User: The target is a GTP-binding protein from Vibrio: MIKDDRPFHPMRLWEACHQHLTKGVFRSKGFFWFPTRDDVSLLWSQANGNVGLEVTGFWRASVIEDESQNFTIEHKQRLQDKIDSVESRFGDRRCRLTVIGQENEVDNFIDALQACFLNEQELKQWRNGASFEDPWPNKATKLKQHLCY

The starting nanobody, numbered sequentially along the chain, is: QVQLVESGGGVVQPGRSLRLSCAASGSVSRIDIMGWYRQAPGKQRELVASISVSSGTTNYADSVKGRFTISRDNSKNTMYLQMNSLKPEDTAVYYCYAFDLGDGDDPDEPVKLYWGQGTQVTVSS

Computed backbone of the complex, before any changes:
């Protein structure tokens, strides 16, 4: 299992899936985030050579700051309590992925995925406003008819 | 887990009224906030009104204050938008929405946002 609070670098992850997703990696599943899409939790669903991504919902850290929703004090407290229960540098944002397959190929793919997390220099650049290329499809979510968040 | 179905849209003359309904089904006990967005052609969705399920606290966009009223019937899991004194600029597709803020036992469940299919409101002479 991969467990980390950092987001994946979108282009590096794209490349890793092309280079390191071998036939012995049967399935992988979990949730994660990109710095380019830091308001949403993304569902990772991979079978064989195909990777599916979809928005499953919003991080509480992004929702609590949305002033247009006029949340009550009670709602804000409930959101904050959940954020505080999560051990992360990024509110409640984090990644958890399970990879299933042949042991050596799984280990290689896990190592490749771990190398896709933003490193400390990239995190500093992101906090200072740097943009990252994001090649992943911007598909409509099951929560919305159109992706317009 | 939550399905939202709007009804009550139509074509009306300026100054007239319409009432929209939004029926919720599925995991309705998990809903914390309901409300309405609208989207005019070529524009982004904008919040019209919202209501807290637990407290009944309401919120309205400035453009509809005093003309629109949001209300909810807990026994039917149905929300209403009473739209009075309609203007041509109110012409839009109106979408019901609901937030589940994720108060369940699973800490890995994100905040969920549900949308209805939309109902057209047209205000014209």
């Amino acid at each position: 299992m991969i467990k980390d609070d950092r987001p994946f670098h979108p282009m590096r992850l794209w490349e890793a899936c092309h280079q390191h997703l071998t036939k012995g990696v049967f399935r992988s599943k979990g949730f994660f985030w990109f710095p380019t899409r830091d308001d949403v939790s993304l569902l990772w669903s991979q079978a064989n050579g195909n990777v599916g991504l979809e928005v499953t919902g919003f991080w509480r850290a992004s929702v609590i700051e949305d002033e247009s929703q006029n949340f009550t004090i009670e709602h804000k407290q409930r959101l904050q309590d959940k954020i505080d229960s999560v051990e992360s540098r990024f509110g409640d944002r984090r990644c958890r992925l399970t990879v299933i397959g042949q042991e050596n190929e799984v280990d290689n793919f896990i190592d490749a995925l771990q190398a896709c997390f933003l490193n400390e220099q990239e995190l500093k650049q992101w906090r200072n406003g740097a943009s990252f290329e994001d090649p992943w499809p911007n598909k409509a979510t099951k929560l919305k008819q159109h992706l317009c968040y | 887990q939550v399905q939202l179905v709007e009804s009550g849209g139509g074509v009306v003359q300026p100054g007239r009224s319409l009432r929209l309904s939004c029926a919720a089904s599925g995991s309705v006990s998990r809903i914390d906030i309901m409300g309405w967005y609208r989207q005019a052609p070529g524009k982004q969705r904008e919040l019209v009104a919202s209501i807290s399920v637990s407290s009944g606290t309401t919120n309205y966009a400035d453009s509809v204050k005093g003309r629109f009223t949001i209300s909810r019937d807990n026994s039917k899991n149905t929300m209403y938008l009473q739209m009075n004194s309609l203007k041509p600029e109110d012409t839009a597709v109106y979408y019901c929405y609901a937030f589940d803020l994720g108060d369940g036992d699973d800490p890995d469940e994100p905040v969920k946002l549900y949308w209805g299919q939309g109902t057209q409101v047209t205000v014209s002479s």

Expert: All structures and binding changes here are computed predictions, not laboratory measurements.

User: What does V111W+Y114M do?

Expert: It is predicted to diminish binding sharply, leaving no reliable pose. The binder's CDR3 residue Val111 originally forms a backbone hydrogen bond with target Phe58 and nestles against Phe58, Arg60 and Val63, while binder Tyr114 has no consistent contact. Tryptophan may be too bulky for valine's place, though neither substitution is tested alone.

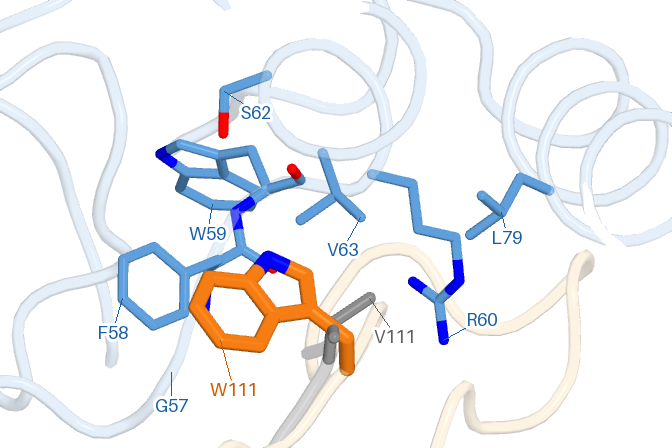
V111W laid onto the earlier pose near target Phe58, Arg60 and Val63, with the old side chain gray, the new one orange and target residues blue. Throughout, dashed lines are the polar contacts of just the one model drawn; a bond that most other predictions lack is treated as absent in the text.

User: What about S50L+L113Y?

Expert: This is predicted to be very damaging. In CDR2, Leu50 only grazes the target, as serine does. In CDR3, Tyr113 keeps leucine's contact with target Phe58 and also reaches Leu143 and His146. However, binder Phe99 shifts from target Gln69 to Val63, and binder Lys112 leaves target Thr56, so the extra reach may disturb the loop's fit.

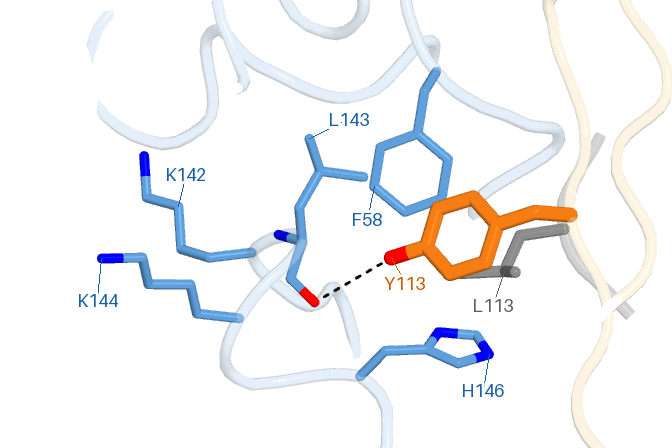
L113Y beside target Phe58, Leu143 and His146.

User: And S55V+D108E+L113G?

Expert: Binding is predicted to weaken greatly. Binder position 55 stays off the target. In CDR3, Glu108 still lies against target Phe31 but lacks aspartate's salt bridge to Arg94, and Gly113 gives up most contact with target Phe58. Binder Pro107 also loses its backbone bond to Arg94. These losses plausibly outweigh new contacts around target Gln69 and Asn70.

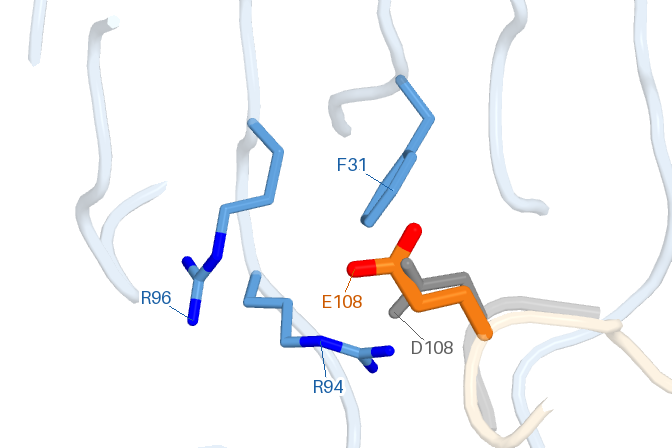
D108E near target Phe31, Arg94 and Arg96.

User: How does I33L+S50E fare?

Expert: It is inferior by the score. In CDR1, Leu33 rests on target Phe71 and His75 just as isoleucine does, and Glu50 merely brushes target Asn70 and Phe71. An unpaired charge at the interface could be costly, but the contacts offer no clear explanation.

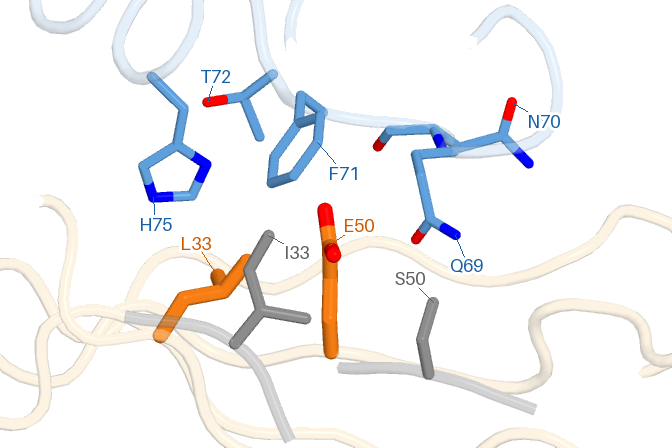
I33L and S50E near target Asn70, Phe71 and His75.

User: What happens with G104S+P107D+P110F?

Expert: This CDR3 mutant is predicted to boost binding and becomes the working design. Ser104 keeps glycine's backbone bond to target Lys82. Asp107 keeps proline's backbone bond to target Arg94 and adds salt bridges to Arg94 and Arg96, although binder Asp108 loses its own bridge. Phe110 extends proline's contact with target Thr56 and Gly57 to Phe31, Ser41 and Trp59. An acid between arginines and a ring covering the strands both make chemical sense, but their shares cannot be separated.

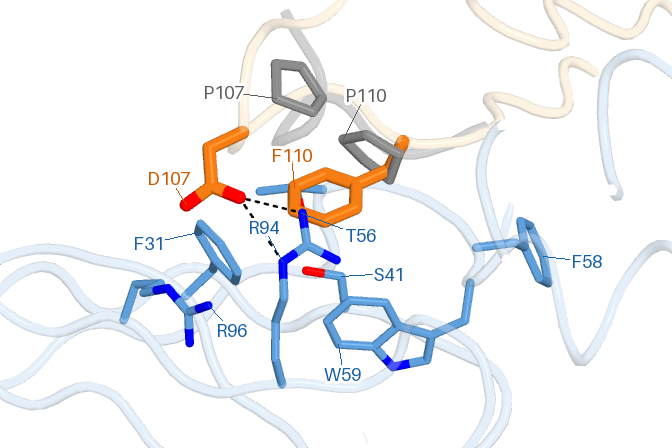
P110F and P107D with target Phe31, Trp59, Arg94 and Arg96.

User: What does D32N+D107P+F110P do from there?

Expert: It is predicted to be deleterious. Restoring the prolines removes binder position 107's salt bridges and shrinks position 110's footprint to target Thr56 and Gly57. In CDR1, uncharged Asn32 also forfeits aspartate's salt bridge to target Arg78. Binder Asp108 regains target Arg94, apparently without making up the difference.

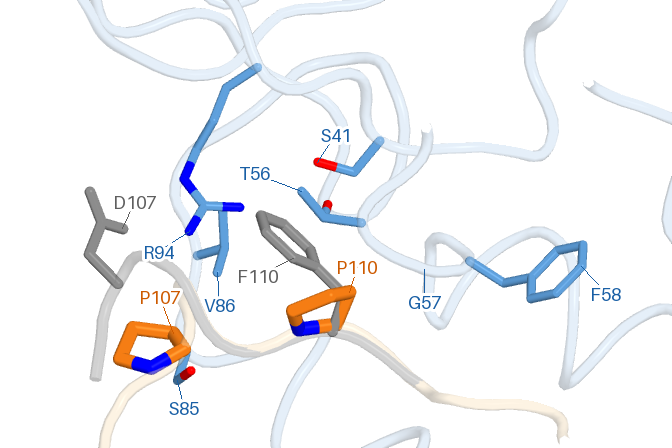
F110P and D107P near target Thr56, Gly57 and Arg94.

User: And Y97K+G102P+D105F?

Expert: These are predicted to be severely damaging, and no dependable pose emerges. In the working design, binder Tyr97 skims target Gln69, Gly102 sits lightly by target Arg60, Arg78 and Lys82, and Asp105 pairs with Lys82. Phenylalanine cannot supply that charge, and proline may restrict the shape of CDR3, but the cause remains uncertain.

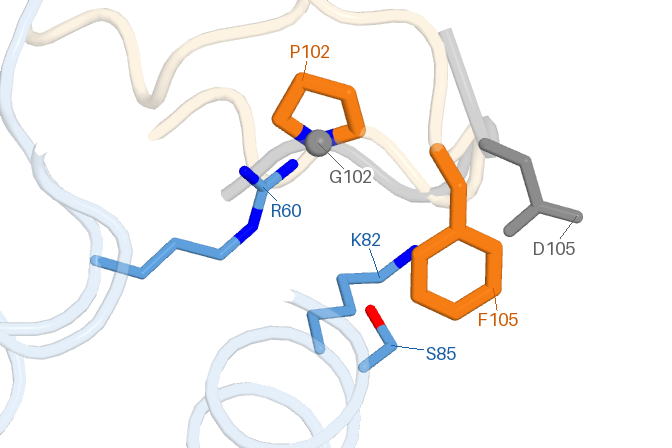
G102P and D105F near target Arg60, Lys82 and Ser85.

User: How about D32M+I33V?

Expert: The pair is predicted to weaken binding. Binder Met32 trades the salt bridge with target Arg78 for packing against Phe71, His75 and Leu79, plus a backbone bond to His75. The smaller Val33 keeps target Phe71 but loses His75. Either the lost charge or the shortened side chain could be responsible.

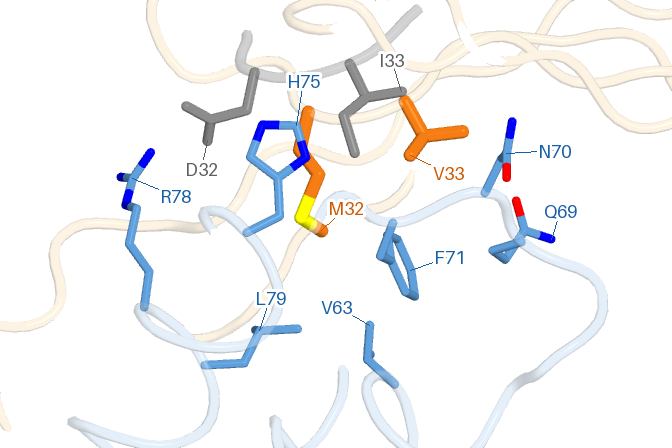
D32M and I33V among target Phe71, His75, Arg78 and Leu79.

User: What about D32E+S54R?

Expert: By the score, this mutant is inferior. Binder Glu32 preserves the salt bridge to target Arg78. In CDR2, Ser54 only grazes target Glu74, whereas Arg54 brings a positive charge close to Arg78. Repulsion is a reasonable guess, though the longer acid may contribute.

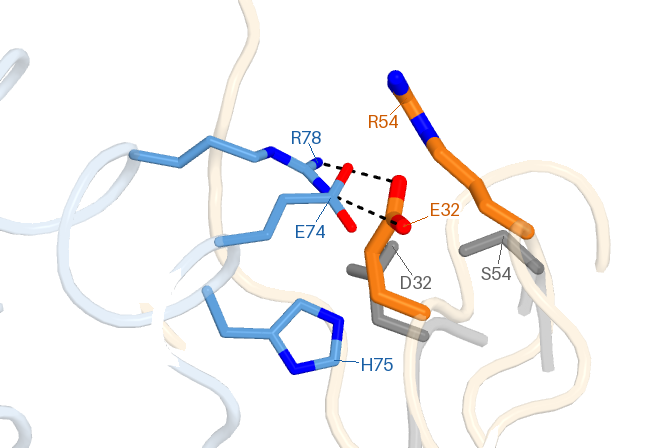
D32E and S54R near target Glu74, His75 and Arg78.

User: What does F99M+K112Y give?

Expert: It is predicted to be beneficial and is carried forward. In CDR3, Met99 keeps phenylalanine's contact with target Phe71 but releases Gln69, whose backbone now hydrogen-bonds to binder Asn59. Tyr112 lies against target Thr56 and Gly57, where lysine only brushes Thr56. A flat ring probably suits the surface left open by glycine, although either substitution could drive the gain, which comes despite binder Asp103 losing its bridge to target Arg78.

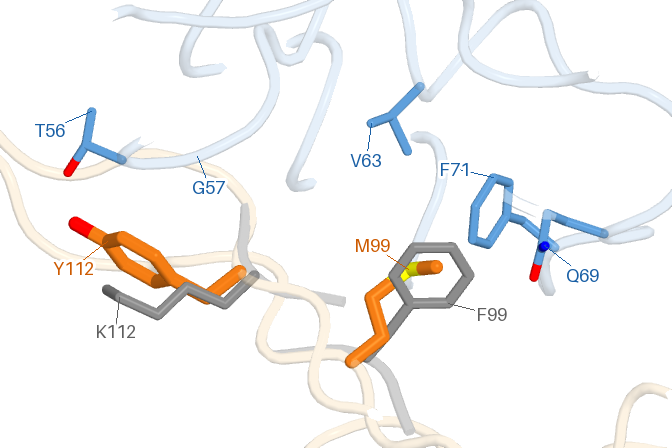
F99M and K112Y with target Thr56, Gly57, Gln69 and Phe71.

User: And Y97A+F110I?

Expert: This is predicted to diminish binding. Binder Ala97 loses the hydrogen bond that tyrosine now makes to target Gln69. Ile110 stays on the strand surface and picks up target Phe58 but misses Phe31, while binder Tyr112 slips off target Gly57. New salt bridges to target Lys82 and Arg60 seem insufficient compensation.

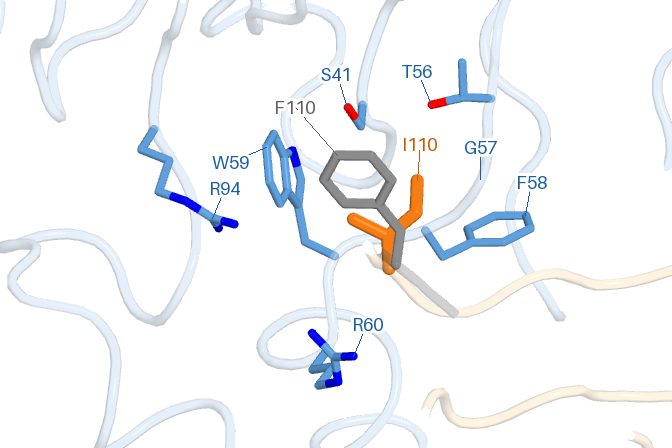
F110I over target Ser41, Thr56, Phe58 and Trp59.

User: How does S54D+S55D compare?

Expert: It is predicted to be neutral, so the working design stands. Neither CDR2 serine holds a lasting contact, and Asp55 makes none either. Asp54 approaches the like charge of target Glu74, while binder Asp103 recovers its bridge to target Arg78. These effects may cancel or simply be small.

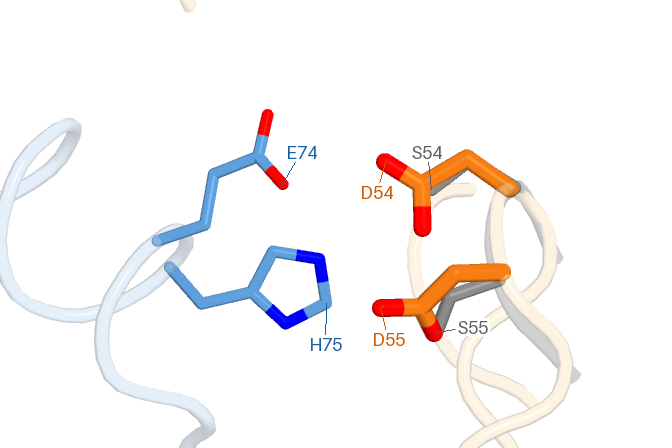
S54D and S55D near target Glu74 and His75.

User: What about N59S+F110L?

Expert: The mutant is predicted to be deleterious. In CDR2, Ser59 holds on to target Asn70 but lacks asparagine's bonds to the backbone of Ser68 and Gln69, probably because it is shorter. Leu110, like isoleucine, gains target Phe58 and loses Phe31, and binder Asp107 drops its salt bridge to target Arg94. Both sites may contribute.

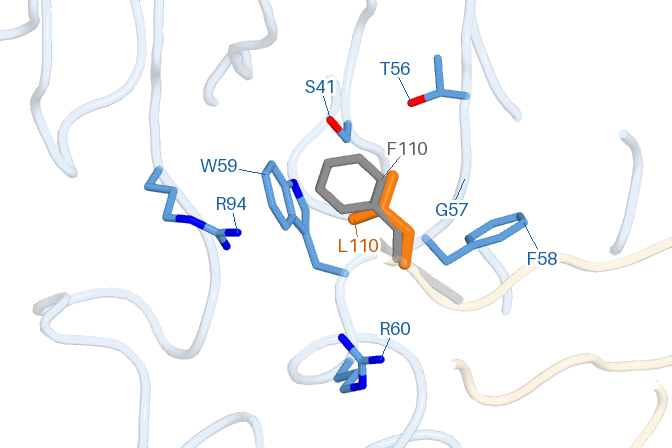
F110L by target Thr56, Phe58, Trp59 and Arg94.

User: And L101Y+F110L?

Expert: Here binding is predicted to weaken drastically, with no trustworthy pose. Binder Leu101 normally fits against target His75 and Leu79 while its backbone bonds to Arg60. Since the previous mutant retains a pose with F110L, suspicion falls on tyrosine crowding this helical surface, though the combination may matter.

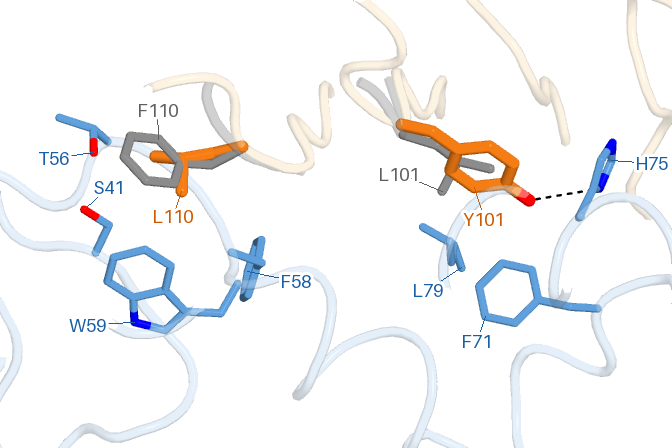
F110L and L101Y with target Phe58, Trp59, His75 and Leu79.

User: What does I33L+S104R do?

Expert: It is predicted to be tolerated, with no real gain, and is not kept. Binder Leu33 again preserves the contacts with target Phe71 and His75, hinting that S50E caused the earlier loss. Arg104 replaces a light touch on target Lys82 with a like charge near Arg78. Binder Asp107 loses target Arg94, but binder Asp103 engages Arg78 and Lys82, perhaps restoring the balance.

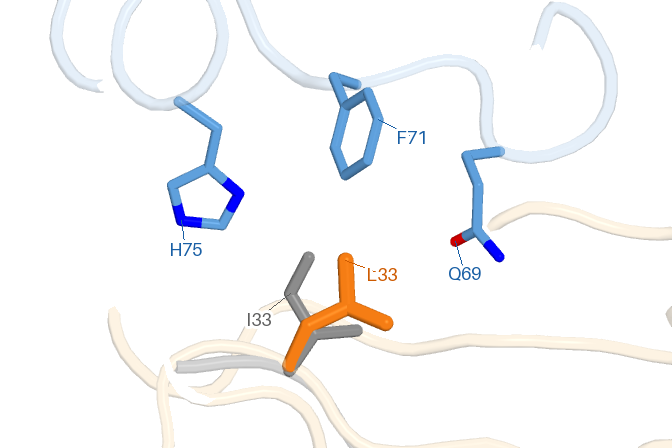
I33L beside target Gln69, Phe71 and His75.

User: How about S54D+L113K?

Expert: This is predicted to be advantageous and becomes the working design. Binder Asp54, like serine, has no regular contact. Lys113 rests on target Phe58 as leucine does, which its long hydrocarbon stem allows while the charge can stay in water. The earlier neutral mutant containing S54D points tentatively to lysine, but the contacts do not explain the improvement.

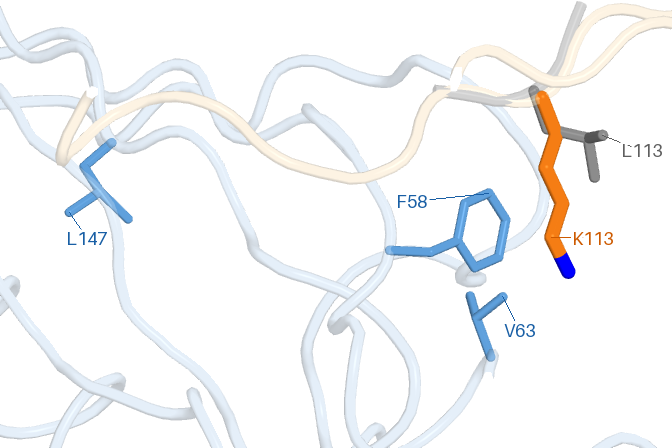
L113K near target Phe58, Val63 and Leu147.

User: And D108Y+E109F+F110G?

Expert: The trio is predicted to diminish binding. Binder Tyr108 leaves target Phe31 and only skims Thr56. Phe109 takes over Phe31 but loses glutamate's backbone bond to target Arg60, and Gly110 gives up the ring's broad packing. Neighboring CDR3 contacts with target Arg96, Phe58 and Gly57 also fade, suggesting that nearby aromatics cannot stand in for Phe110.

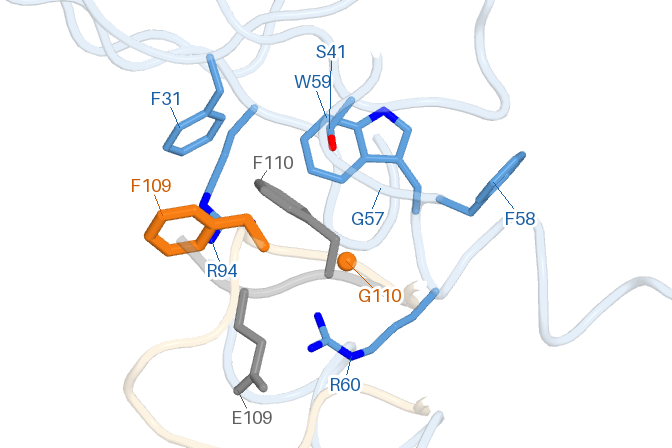
F110G and E109F near target Phe31, Phe58, Trp59 and Arg60.

User: Which design is best overall?

Expert: It is the one carrying S54D+F99M+G104S+P107D+P110F+K112Y+L113K, which has a confidently modelled interface and is far superior to the start by the score.

Its sequence is: QVQLVESGGGVVQPGRSLRLSCAASGSVSRIDIMGWYRQAPGKQRELVASISVDSGTTNYADSVKGRFTISRDNSKNTMYLQMNSLKPEDTAVYYCYAMDLGDSDDDDEFVYKYWGQGTQVTVSS

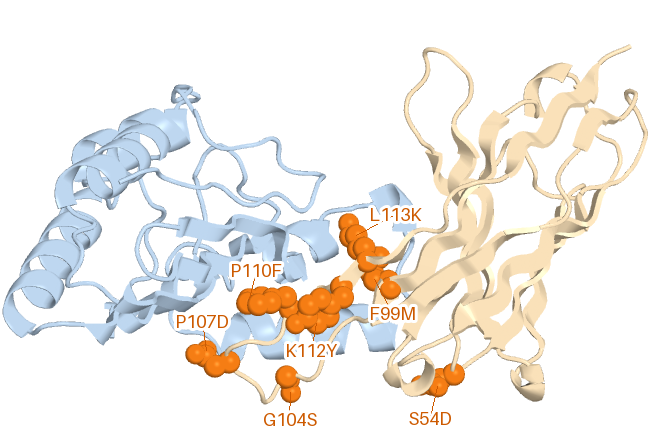
The final complex, with the target pale blue, the binder pale orange and side chains that differ from the start as orange spheres.

User: What does this target want from a binder?

Expert: The predictions favor a CDR3 that lies along the target's strand from Thr56 to Phe58. That means phenylalanine at binder position 110 reaching target Phe31 and Trp59, compact valine at 111 with its backbone paired to target Phe58, tyrosine at 112, and lysine at 113 resting on Phe58.

They also favor acids facing the target's arginines, with binder Asp107 at Arg94 and Arg96, and binder Asp32 at Arg78. Medium-sized hydrophobic side chains at binder positions 33, 99 and 101 cover target Phe71, His75 and Leu79, while binder Tyr37 and Asn59 supply hydrogen bonds along target Ser68 to Asn70.

Because the substitutions come in groups, the cautions are inferences: avoid large aromatics at binder positions 101, 111 and 113, smaller side chains at 110, proline at 102, removing the charge at 32, and arginine at 54.